# Nanobody contacts on an acidic face of a DUF3052 protein

A tryptophan on a β-strand marked this site on an Actinomycetes DUF3052 domain-containing protein. Around it lay several valines and many acidic residues. The binder was a nanobody, with binding loops CDR1, CDR2 and CDR3. All structures and binding effects reported here were computed, and none should be taken as an experimental finding.

Target sequence: MADHESTIADTLGITEGAVVWIVGQTIEEETILDPLPEGATTLRDAEELEDGRSFDAVLIAIDDQREVAEVLDEVLPQIGSVPTAWIFLPVARPVEVVPQDVSAAVEQYGWVLGSPVRLDDTWQAYRLSQP

Starting nanobody: QVQLVESGGGLVQAGGSLRLSCAASGRSFGLFRRGWFRQAPGKERDIVAAIDLLVGTKYYADSVKGRFTISRDNAKNTVYLQMNSLKPEDTAVYYCNAWRLRDTDPRLGDSWGQGTQVTVSS

Backbone model:
């Protein structure tokens, strides 16, 4: 039955009216979240968030091992109040990012990386949470 | 390495507007800062504006604040500089560059384009 069909946005827990912060060069280009739930929107520039509004989700793409520290240093301090956070790591060959290294890195900031959820042929998503 | 191509320059009357484009191809490899620079004859290449592609934080030189706006279109992998209320002193070759967020000297990036001439007549 088509009524049980799940989108990537549904899989990530993105709901109607959600404001989603997208971090990274690649996610938007692949249109991975289409279709979004009704009224949901995405932003890349955090300063475009309306005063008094907060992000409902943040999605962080890292597709190169050399970027891990720079991305985490820039983003993790800003997302403590965001209820839903995911890191997207590539699944395609060659593997450019080692998930075990990312897990160790986020733990240095007091975050924990969950088990992978396969999104498509390019990306796996890891739930990012605070213990 | 990321490759940058500038376009959109030209001749314009004082008070006019231009929009520069910096189209990127290739992999960024952590070069998340993009910026516009300009070089007038006999002068050094000075930063004009910059943007952080991870979080969108923007910087403007004092001489252009309120007149110039940096923006991006990630689908086109392009950064723009909207230049309004142009003055003759804005005349220069405009370049874009890419560098790491942690780099304190934006000229350390080695992704410079060929530049685009902006000429503002009185």
């Amino acid at each position: 039955m088509a009524d049980h069909e799940s989108t990537i946005a549904d899989t990530l827990g993105i709901t109607e009216g959600a404001v989603v912060w997208i971090v990274g060069q690649t996610i938007e280009e692949e249109t991975i979240l289409d279709p979004l739930p009704e009224g949901a929107t995405t932003l890349r520039d955090a300063e475009e968030l309306e005063d008094g509004r907060s992000f409902d989700a943040v999605l962080i793409a890292i597709d190169d091992q050399r970027e891990v520290a720079e991305v985490l240093d820039e983003v993790l301090p800003q997302i403590g109040s965001v209820p839903t956070a995911w890191i997207f790591l590539p699944v395609a060959r060659p593997v450019e990012v080692v998930p075990q290294d990312v897990s160790a890195a986020v733990e240095q900031y007091g975050w924990v990386l969950g088990s992978p959820v396969r999104l498509d042929d390019t990306w796996q998503a890891y739930r990012l949470s605070q213990p | 390495q990321v490759q940058l191509v500038e376009s959109g320059g030209g001749l314009v009357q004082a008070g006019g507007s231009l929009r520069l484009s910096c189209a990127a191809s290739g992999r960024s490899f952590g070069l998340f800062r993009r910026g516009w620079f300009r070089q007038a004859p006999g002068k050094e290449r000075d930063i004009v504006a910059a943007i952080d592609l991870l979080v969108g934080t923007k910087y403007y030189a004092d001489s252009v604040k309120g007149r110039f706006t940096i923006s991006r279109d990630n689908a086109k992998n392009t950064v723009y500089l909207q230049m309004n209320s142009l003055k003759p002193e804005d005349t220069a070759v405009y370049y874009c560059n890419a560098w790491r967020l942690r780099d304190t000297d934006p000229r350390l990036g080695d992704s410079w384009g060929q530049g685009t001439q902006v000429t503002v007549s009185s």

Residues are numbered sequentially along each chain, without an antibody numbering scheme. All mutations were in the nanobody, and each design was built on and compared with the running best, initially the starting sequence.

## The loops along the target's Glu67–Glu74 stretch

The first design combined Ser28Thr, Phe32His and Leu101Asn. Ser28 had grazed the target's Gln25, Phe32 had rested on its Gln25, Glu67 and Val71, and Leu101 had lain against its Glu70 and Glu74. Swapping in these residues left a much weaker predicted binder. No reliable binding position emerged, possibly because two hydrophobic contact residues had become polar.

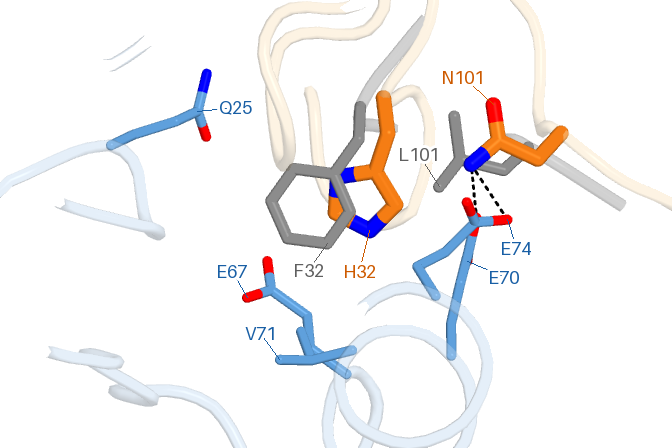
Phe32His and Leu101Asn near target Gln25, Glu67, Glu70, Val71 and Glu74, with old side chains gray, new ones orange and target residues blue. These views use one predicted model apiece and draw its polar contacts as dashes; the text goes by what most predictions agree on, which may be fewer bonds.

Ser28Gly, Asp52Gly and Val55Phe came next. Ser28 had made little contact, Asp52 had sat near the like-charged target Glu74, and Val55 had touched the target's Trp21 and Glu74. The mutations sharply lowered predicted affinity. The complex was too uncertain to interpret, though phenylalanine may have been too bulky, or the glycines too flexible.

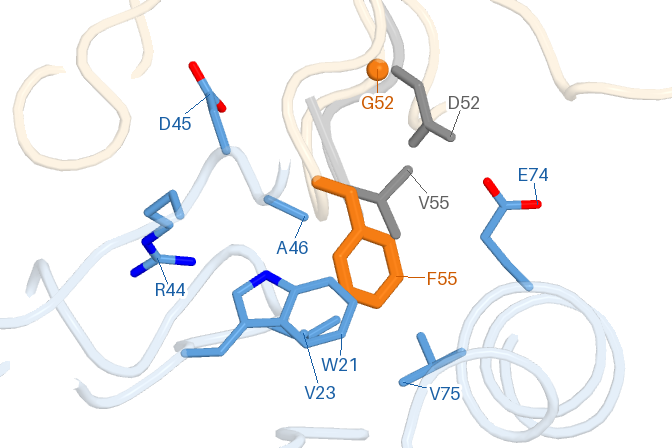
Val55Phe and Asp52Gly, overlaid on the earlier pose near target Trp21, Val23 and Glu74.

Val55Asn, Leu101Asn and Arg102Trp replaced the valine beside the target's Trp21, the leucine on its Glu70 and an arginine salt-bridged to its Asp73. Computed affinity fell steeply. No dependable pose was found, plausibly because both nonpolar contacts and a charge pair had been removed.

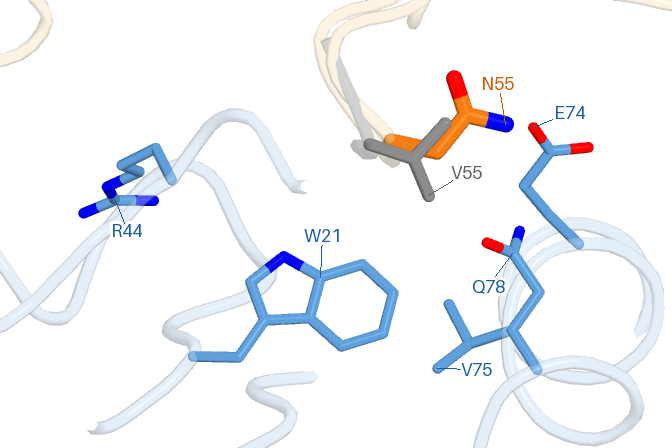
Val55Asn, overlaid on the earlier pose near target Trp21, Glu74 and Val75.

## CDR2 and the target's Val23, Asp45 and Glu47

Another design carried Gly30Pro, Leu54Met and Thr57Leu. Gly30 had brushed the target's Glu67 and Glu70, and Thr57 its Glu47, while Leu54 had nestled against its Val23, Val71 and Glu74. With these mutations, the nanobody was expected to bind far worse. Its placement became uncertain; proline may have distorted CDR1, or methionine fitted the valines less well.

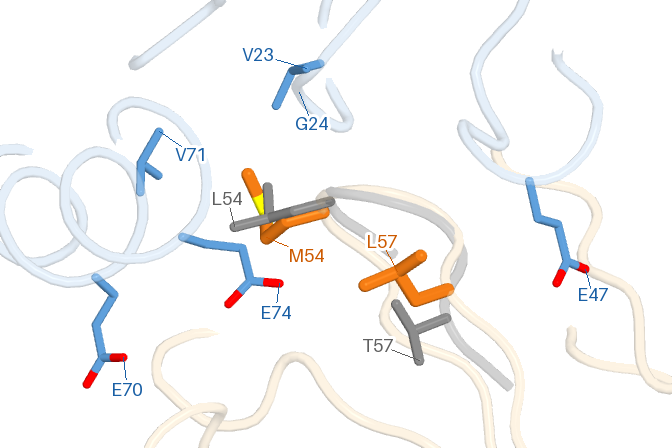
Leu54Met and Thr57Leu near target Val23, Glu47, Val71 and Glu74.

Asp52Asn, Lys58Arg and Arg100Tyr followed. Asp52 had faced the target's Glu74, Lys58 had only just reached its Asp45 and Glu47, and Arg100 had skimmed its Arg66 and Glu70. For predicted binding the set was beneficial, and it became the running best. Asn52 hydrogen-bonded to target Glu74, Arg58 formed salt bridges with target Asp45 and Glu47, and Tyr100 leaned on target Glu70. Trading repulsion for a hydrogen bond and adding charge pairs probably suited this acidic surface, although no mutation was tested alone.

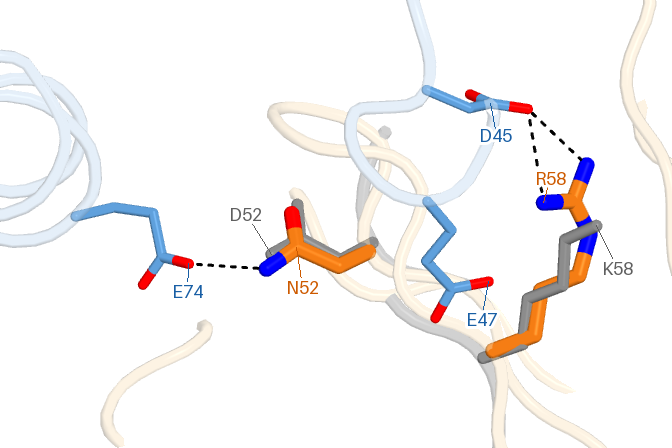
Lys58Arg and Asp52Asn with target Asp45, Glu47 and Glu74.

## CDR1 and CDR2 between the target's Asp63 and Arg44

Arg27Pro, Gly30Asp and Phe32Ser all lay in CDR1. Arg27 had paired with the target's Asp64, Gly30 had sat loosely by its Glu67 and Glu70, and Phe32 had covered its Gln25, Glu67, Glu70 and Val71. The variant's modelled affinity was far below that of the running best. It could not be placed with confidence, perhaps because it had lost a ring and a salt bridge while bringing an acid toward other acids.

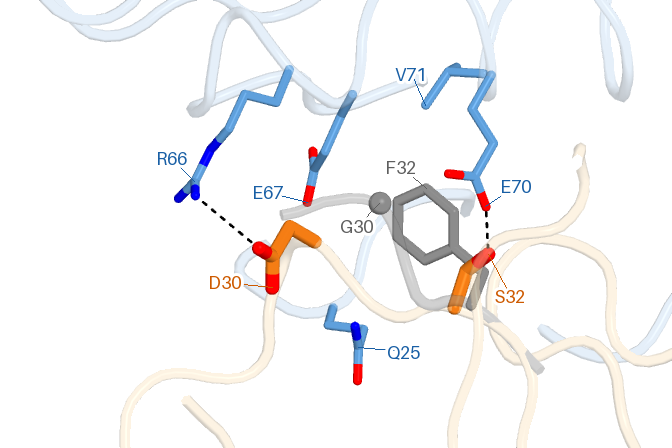
Phe32Ser and Gly30Asp near target Gln25, Glu67, Glu70 and Val71.

Phe32Tyr and Gly56Tyr altered the same ring over the target's Val71 and a glycine that had scarcely met its Asp45 and Glu47. Introducing the tyrosines gave a stronger predicted binder, which was carried forward. Tyr32 kept contact with target Gln25, Glu67 and Val71 and added hydrogen bonds to target Asp63, while Tyr56 lay against target Arg44 and Asp45. The pose shifted, and the backbones of binder Ser28 and Gly30 bonded to target Gln25 and Asp63, respectively. The hydroxyl at 32 and the added surface at 56 could both have contributed.

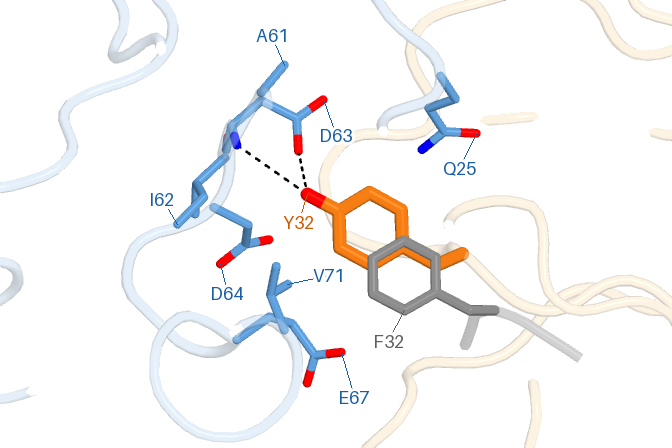
Phe32Tyr with target Gln25, Asp63, Glu67 and Val71.

Asn52Asp, Val55Thr and Tyr56Gly changed the residues touching the target's Glu74, Trp21 and Arg44–Asp45, respectively. Together they lowered predicted affinity. Thr55 still met target Trp21, and binder Arg72 gained a salt bridge to target Asp45. However, Asp52 again faced the like charge of target Glu74 and Gly56 made little contact, which suggested that at least one of the reversed mutations had been useful.

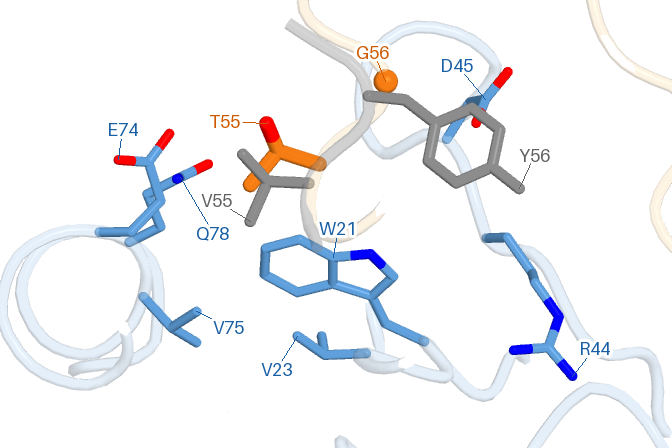
Val55Thr and Tyr56Gly near target Trp21, Arg44, Asp45 and Glu74.

## CDR1 and CDR3 around the target's Gln25 and Glu67

Arg34Gly, Tyr56Trp and Leu101Tyr were then combined. Arg34 had grazed the target's Gln25, and Tyr56 had covered its Arg44 and Asp45. Leu101 had touched its Glu70 and Val71, with a backbone hydrogen bond to its Glu67. Computed affinity dropped substantially. In a shifted pose, Gly34 had no lasting contact, Trp56 kept only target Asp45, and Tyr101 moved to target Arg66 and Glu67. CDR1 lost its backbone bonds to target Gln25 and Asp63, so the larger rings may have pushed the nanobody out of position.

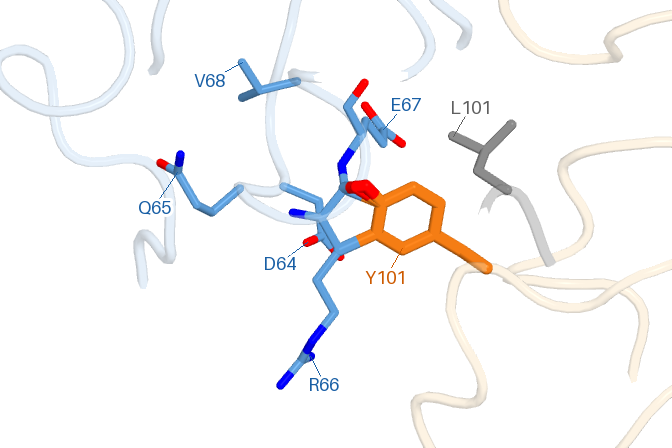
Leu101Tyr near target Arg66 and Glu67, with the old binder overlaid on the new pose.

Phe29Val, Gly30Asp and Tyr32Arg replaced three residues that had contacted the target's Asp63; Phe29 had also touched its Pro94 and Val95. Once they were made, the nanobody was predicted to bind much worse. Arg32 formed a salt bridge with target Glu67, but Val29 made no stable contact and Asp30 approached the like-charged target Asp64. The pose moved, and binder Leu54 left target Val23 and Val71. The new charge pair apparently could not make up for these losses.

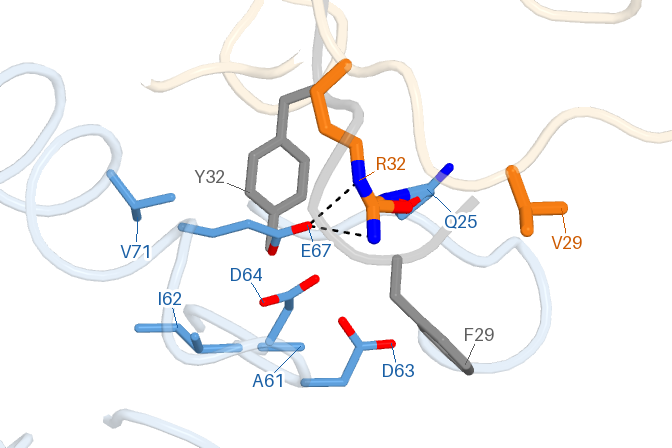
Tyr32Arg and Phe29Val near target Gln25, Asp63, Glu67 and Val71.

Phe29Leu, Gly30Leu and Arg34Ser again changed the ring and glycine beside the target's Asp63, along with the arginine near its Gln25. For modelled binding, they were detrimental. Leu30 reached target Gly24 and Gln25, but Leu29 and Ser34 found no steady partner. The nanobody shifted and its Tyr32 lost contact with target Gln25, suggesting that a side chain at 30 or the missing ring at 29 had unsettled the loop.

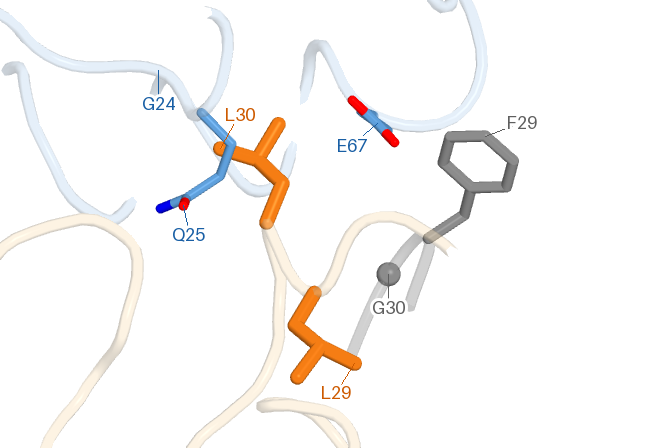
Gly30Leu and Phe29Leu near target Gly24, Gln25 and Glu67, with the old binder overlaid on the new pose.

The next design held Gly30Gln, Tyr100Lys and Leu101Lys. Gly30 had bonded to the target's Asp63, Tyr100 had met its Arg66 and Glu67, and Leu101 had lain on its Glu70 and Val71. Predicted affinity was far lower than for the running best. No convincing pose formed, so added positive charge was apparently not sufficient, even on an acidic face.

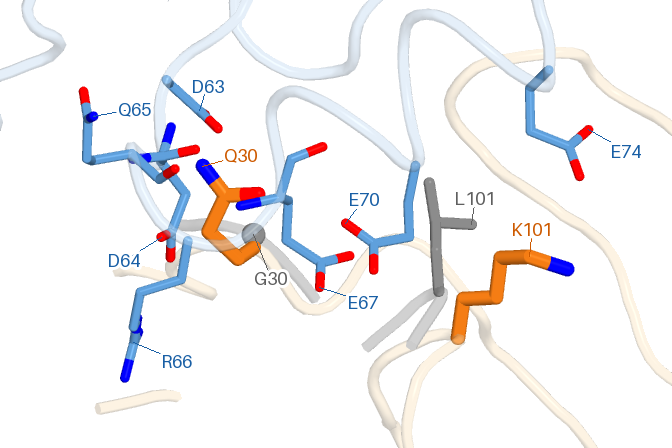
Leu101Lys and Gly30Gln, overlaid on the earlier pose near target Asp63, Arg66, Glu67 and Glu70.

## The target's Trp21, Val23 and Val71 and their polar rim

Leu54Tyr, Val55Leu and Arg58His changed the residues on the target's Val23 and Val71, on its Trp21, and paired with its Asp45, respectively. The swap left a far weaker predicted binder. The pose was unresolved. Tyrosine may have crowded the valines, and histidine, being mostly neutral, would replace a salt bridge poorly.

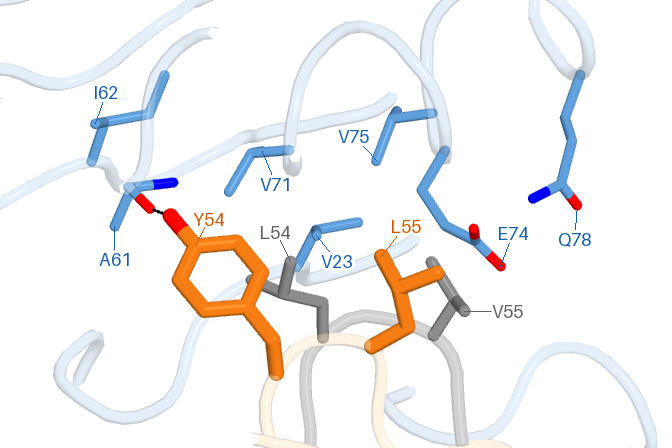
Leu54Tyr and Val55Leu near target Val23, Val71, Glu74 and Val75.

Ser28Lys, Val55Leu and Thr57Lys came next. Ser28 had made a backbone bond to the target's Gln25, Val55 had touched its Trp21, and Thr57 had lacked a steady partner. These mutations raised predicted affinity, giving a new running best. Lys28 kept the backbone bond and also lay against target Gln25. Leu55 spanned target Trp21, Val23, Glu74 and Val75, and Lys57 took over from binder Arg33 in a salt bridge to target Glu74. Leucine probably filled the hydrophobic patch better, which pointed to Leu54Tyr or Arg58His as the problem in the preceding design.

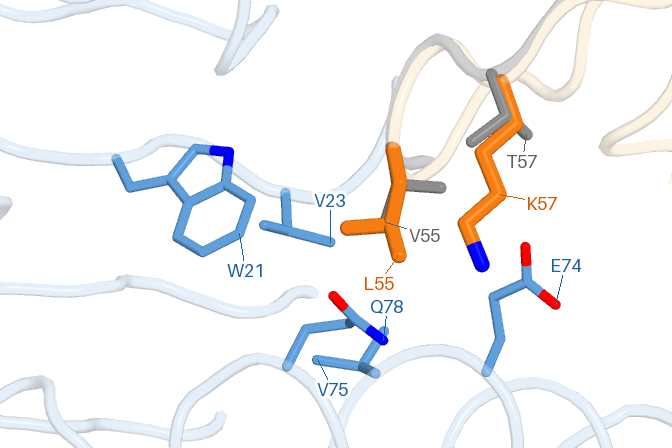
Val55Leu and Thr57Lys with target Trp21, Val23, Glu74 and Val75.

Tyr56Glu, Lys57Arg and Leu101Gln replaced the ring on the target's Arg44 and Asp45, the lysine paired with its Glu74, and the leucine on its Glu67, Glu70 and Val71. Computed affinity went far down. In a displaced pose, Glu56 stayed by target Arg44 and Asp45 and bonded to target Gln25, Arg57 turned to target Glu47 and Gln78, and Gln101 slid to target Asp73 and Glu74. Binder Tyr32 lost its hydrogen bond to target Asp63. The new polar contacts seemingly did not compensate for the disrupted fit.

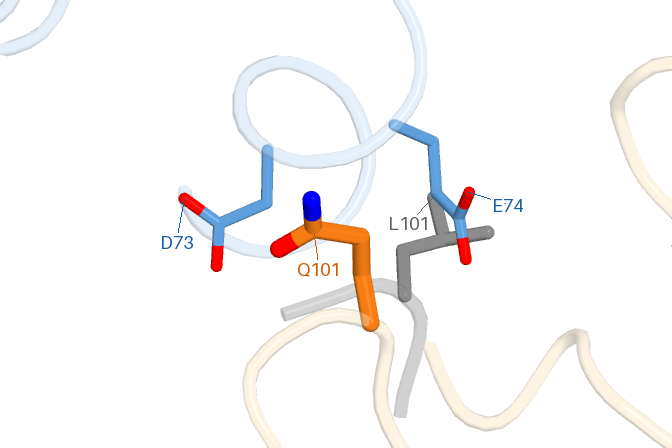
Leu101Gln near target Asp73 and Glu74, with the old binder overlaid on the new pose.

Arg27Gly, Leu54Pro and Leu101Met altered an arginine that by then had no stable contact and both leucines touching the target's Val71. With these changes, the nanobody was expected to bind far worse. No trustworthy pose remained; proline may have bent CDR2 while giving up contact with target Val23.

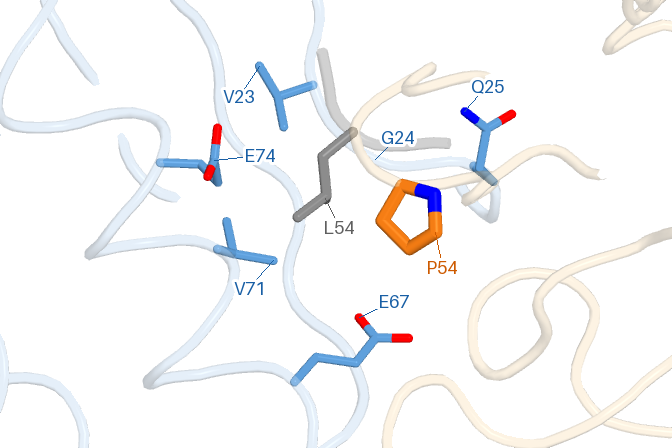
Leu54Pro near target Val23, Val71 and Glu74.

## The interface as a whole

The best design overall carried Ser28Lys, Phe32Tyr, Asp52Asn, Val55Leu, Gly56Tyr, Thr57Lys, Lys58Arg and Arg100Tyr. It was predicted to bind far better than the starting nanobody, with a confidently modelled interface.

Final nanobody: QVQLVESGGGLVQAGGSLRLSCAASGRKFGLYRRGWFRQAPGKERDIVAAINLLLYKRYYADSVKGRFTISRDNAKNTVYLQMNSLKPEDTAVYYCNAWYLRDTDPRLGDSWGQGTQVTVSS

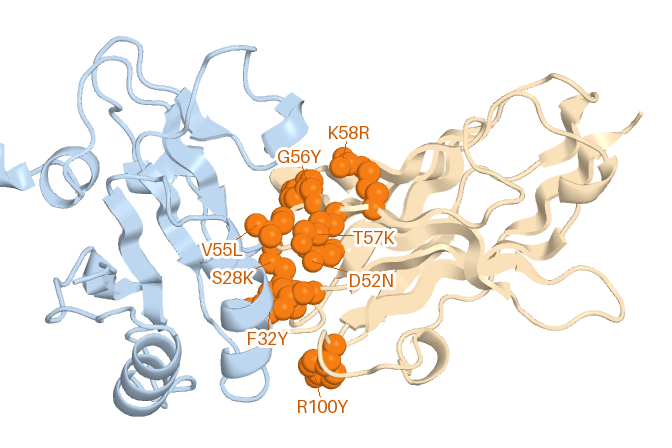
The final complex, with the target pale blue, the binder pale orange and side chains that differ from the start as orange spheres.

The predictions favored a hydrophobic core of binder Leu54, Leu55 and Leu101 over the target's Trp21, Val23, Val71 and Val75. In CDR1 they favored Phe29 by target Asp63, Gly30 near target Gln25, and Tyr32, which both covered target Val71 and hydrogen-bonded to target Asp63.

At the rim, the preferred binder residues were neutral Asn52 and positive Lys57 for target Glu74, Arg58 for target Asp45, and Lys28 along target Gln25. Binder tyrosines at 56 and 100 lay against target Arg44 and Arg66, respectively.

The predictions argued against aspartate at binder position 30 or 52, proline in the contact loops, loss of the rings at 29 and 32, and replacement of Gly30, Leu54 or Leu101. Because every design changed several residues, these preferences remain inferences from combinations.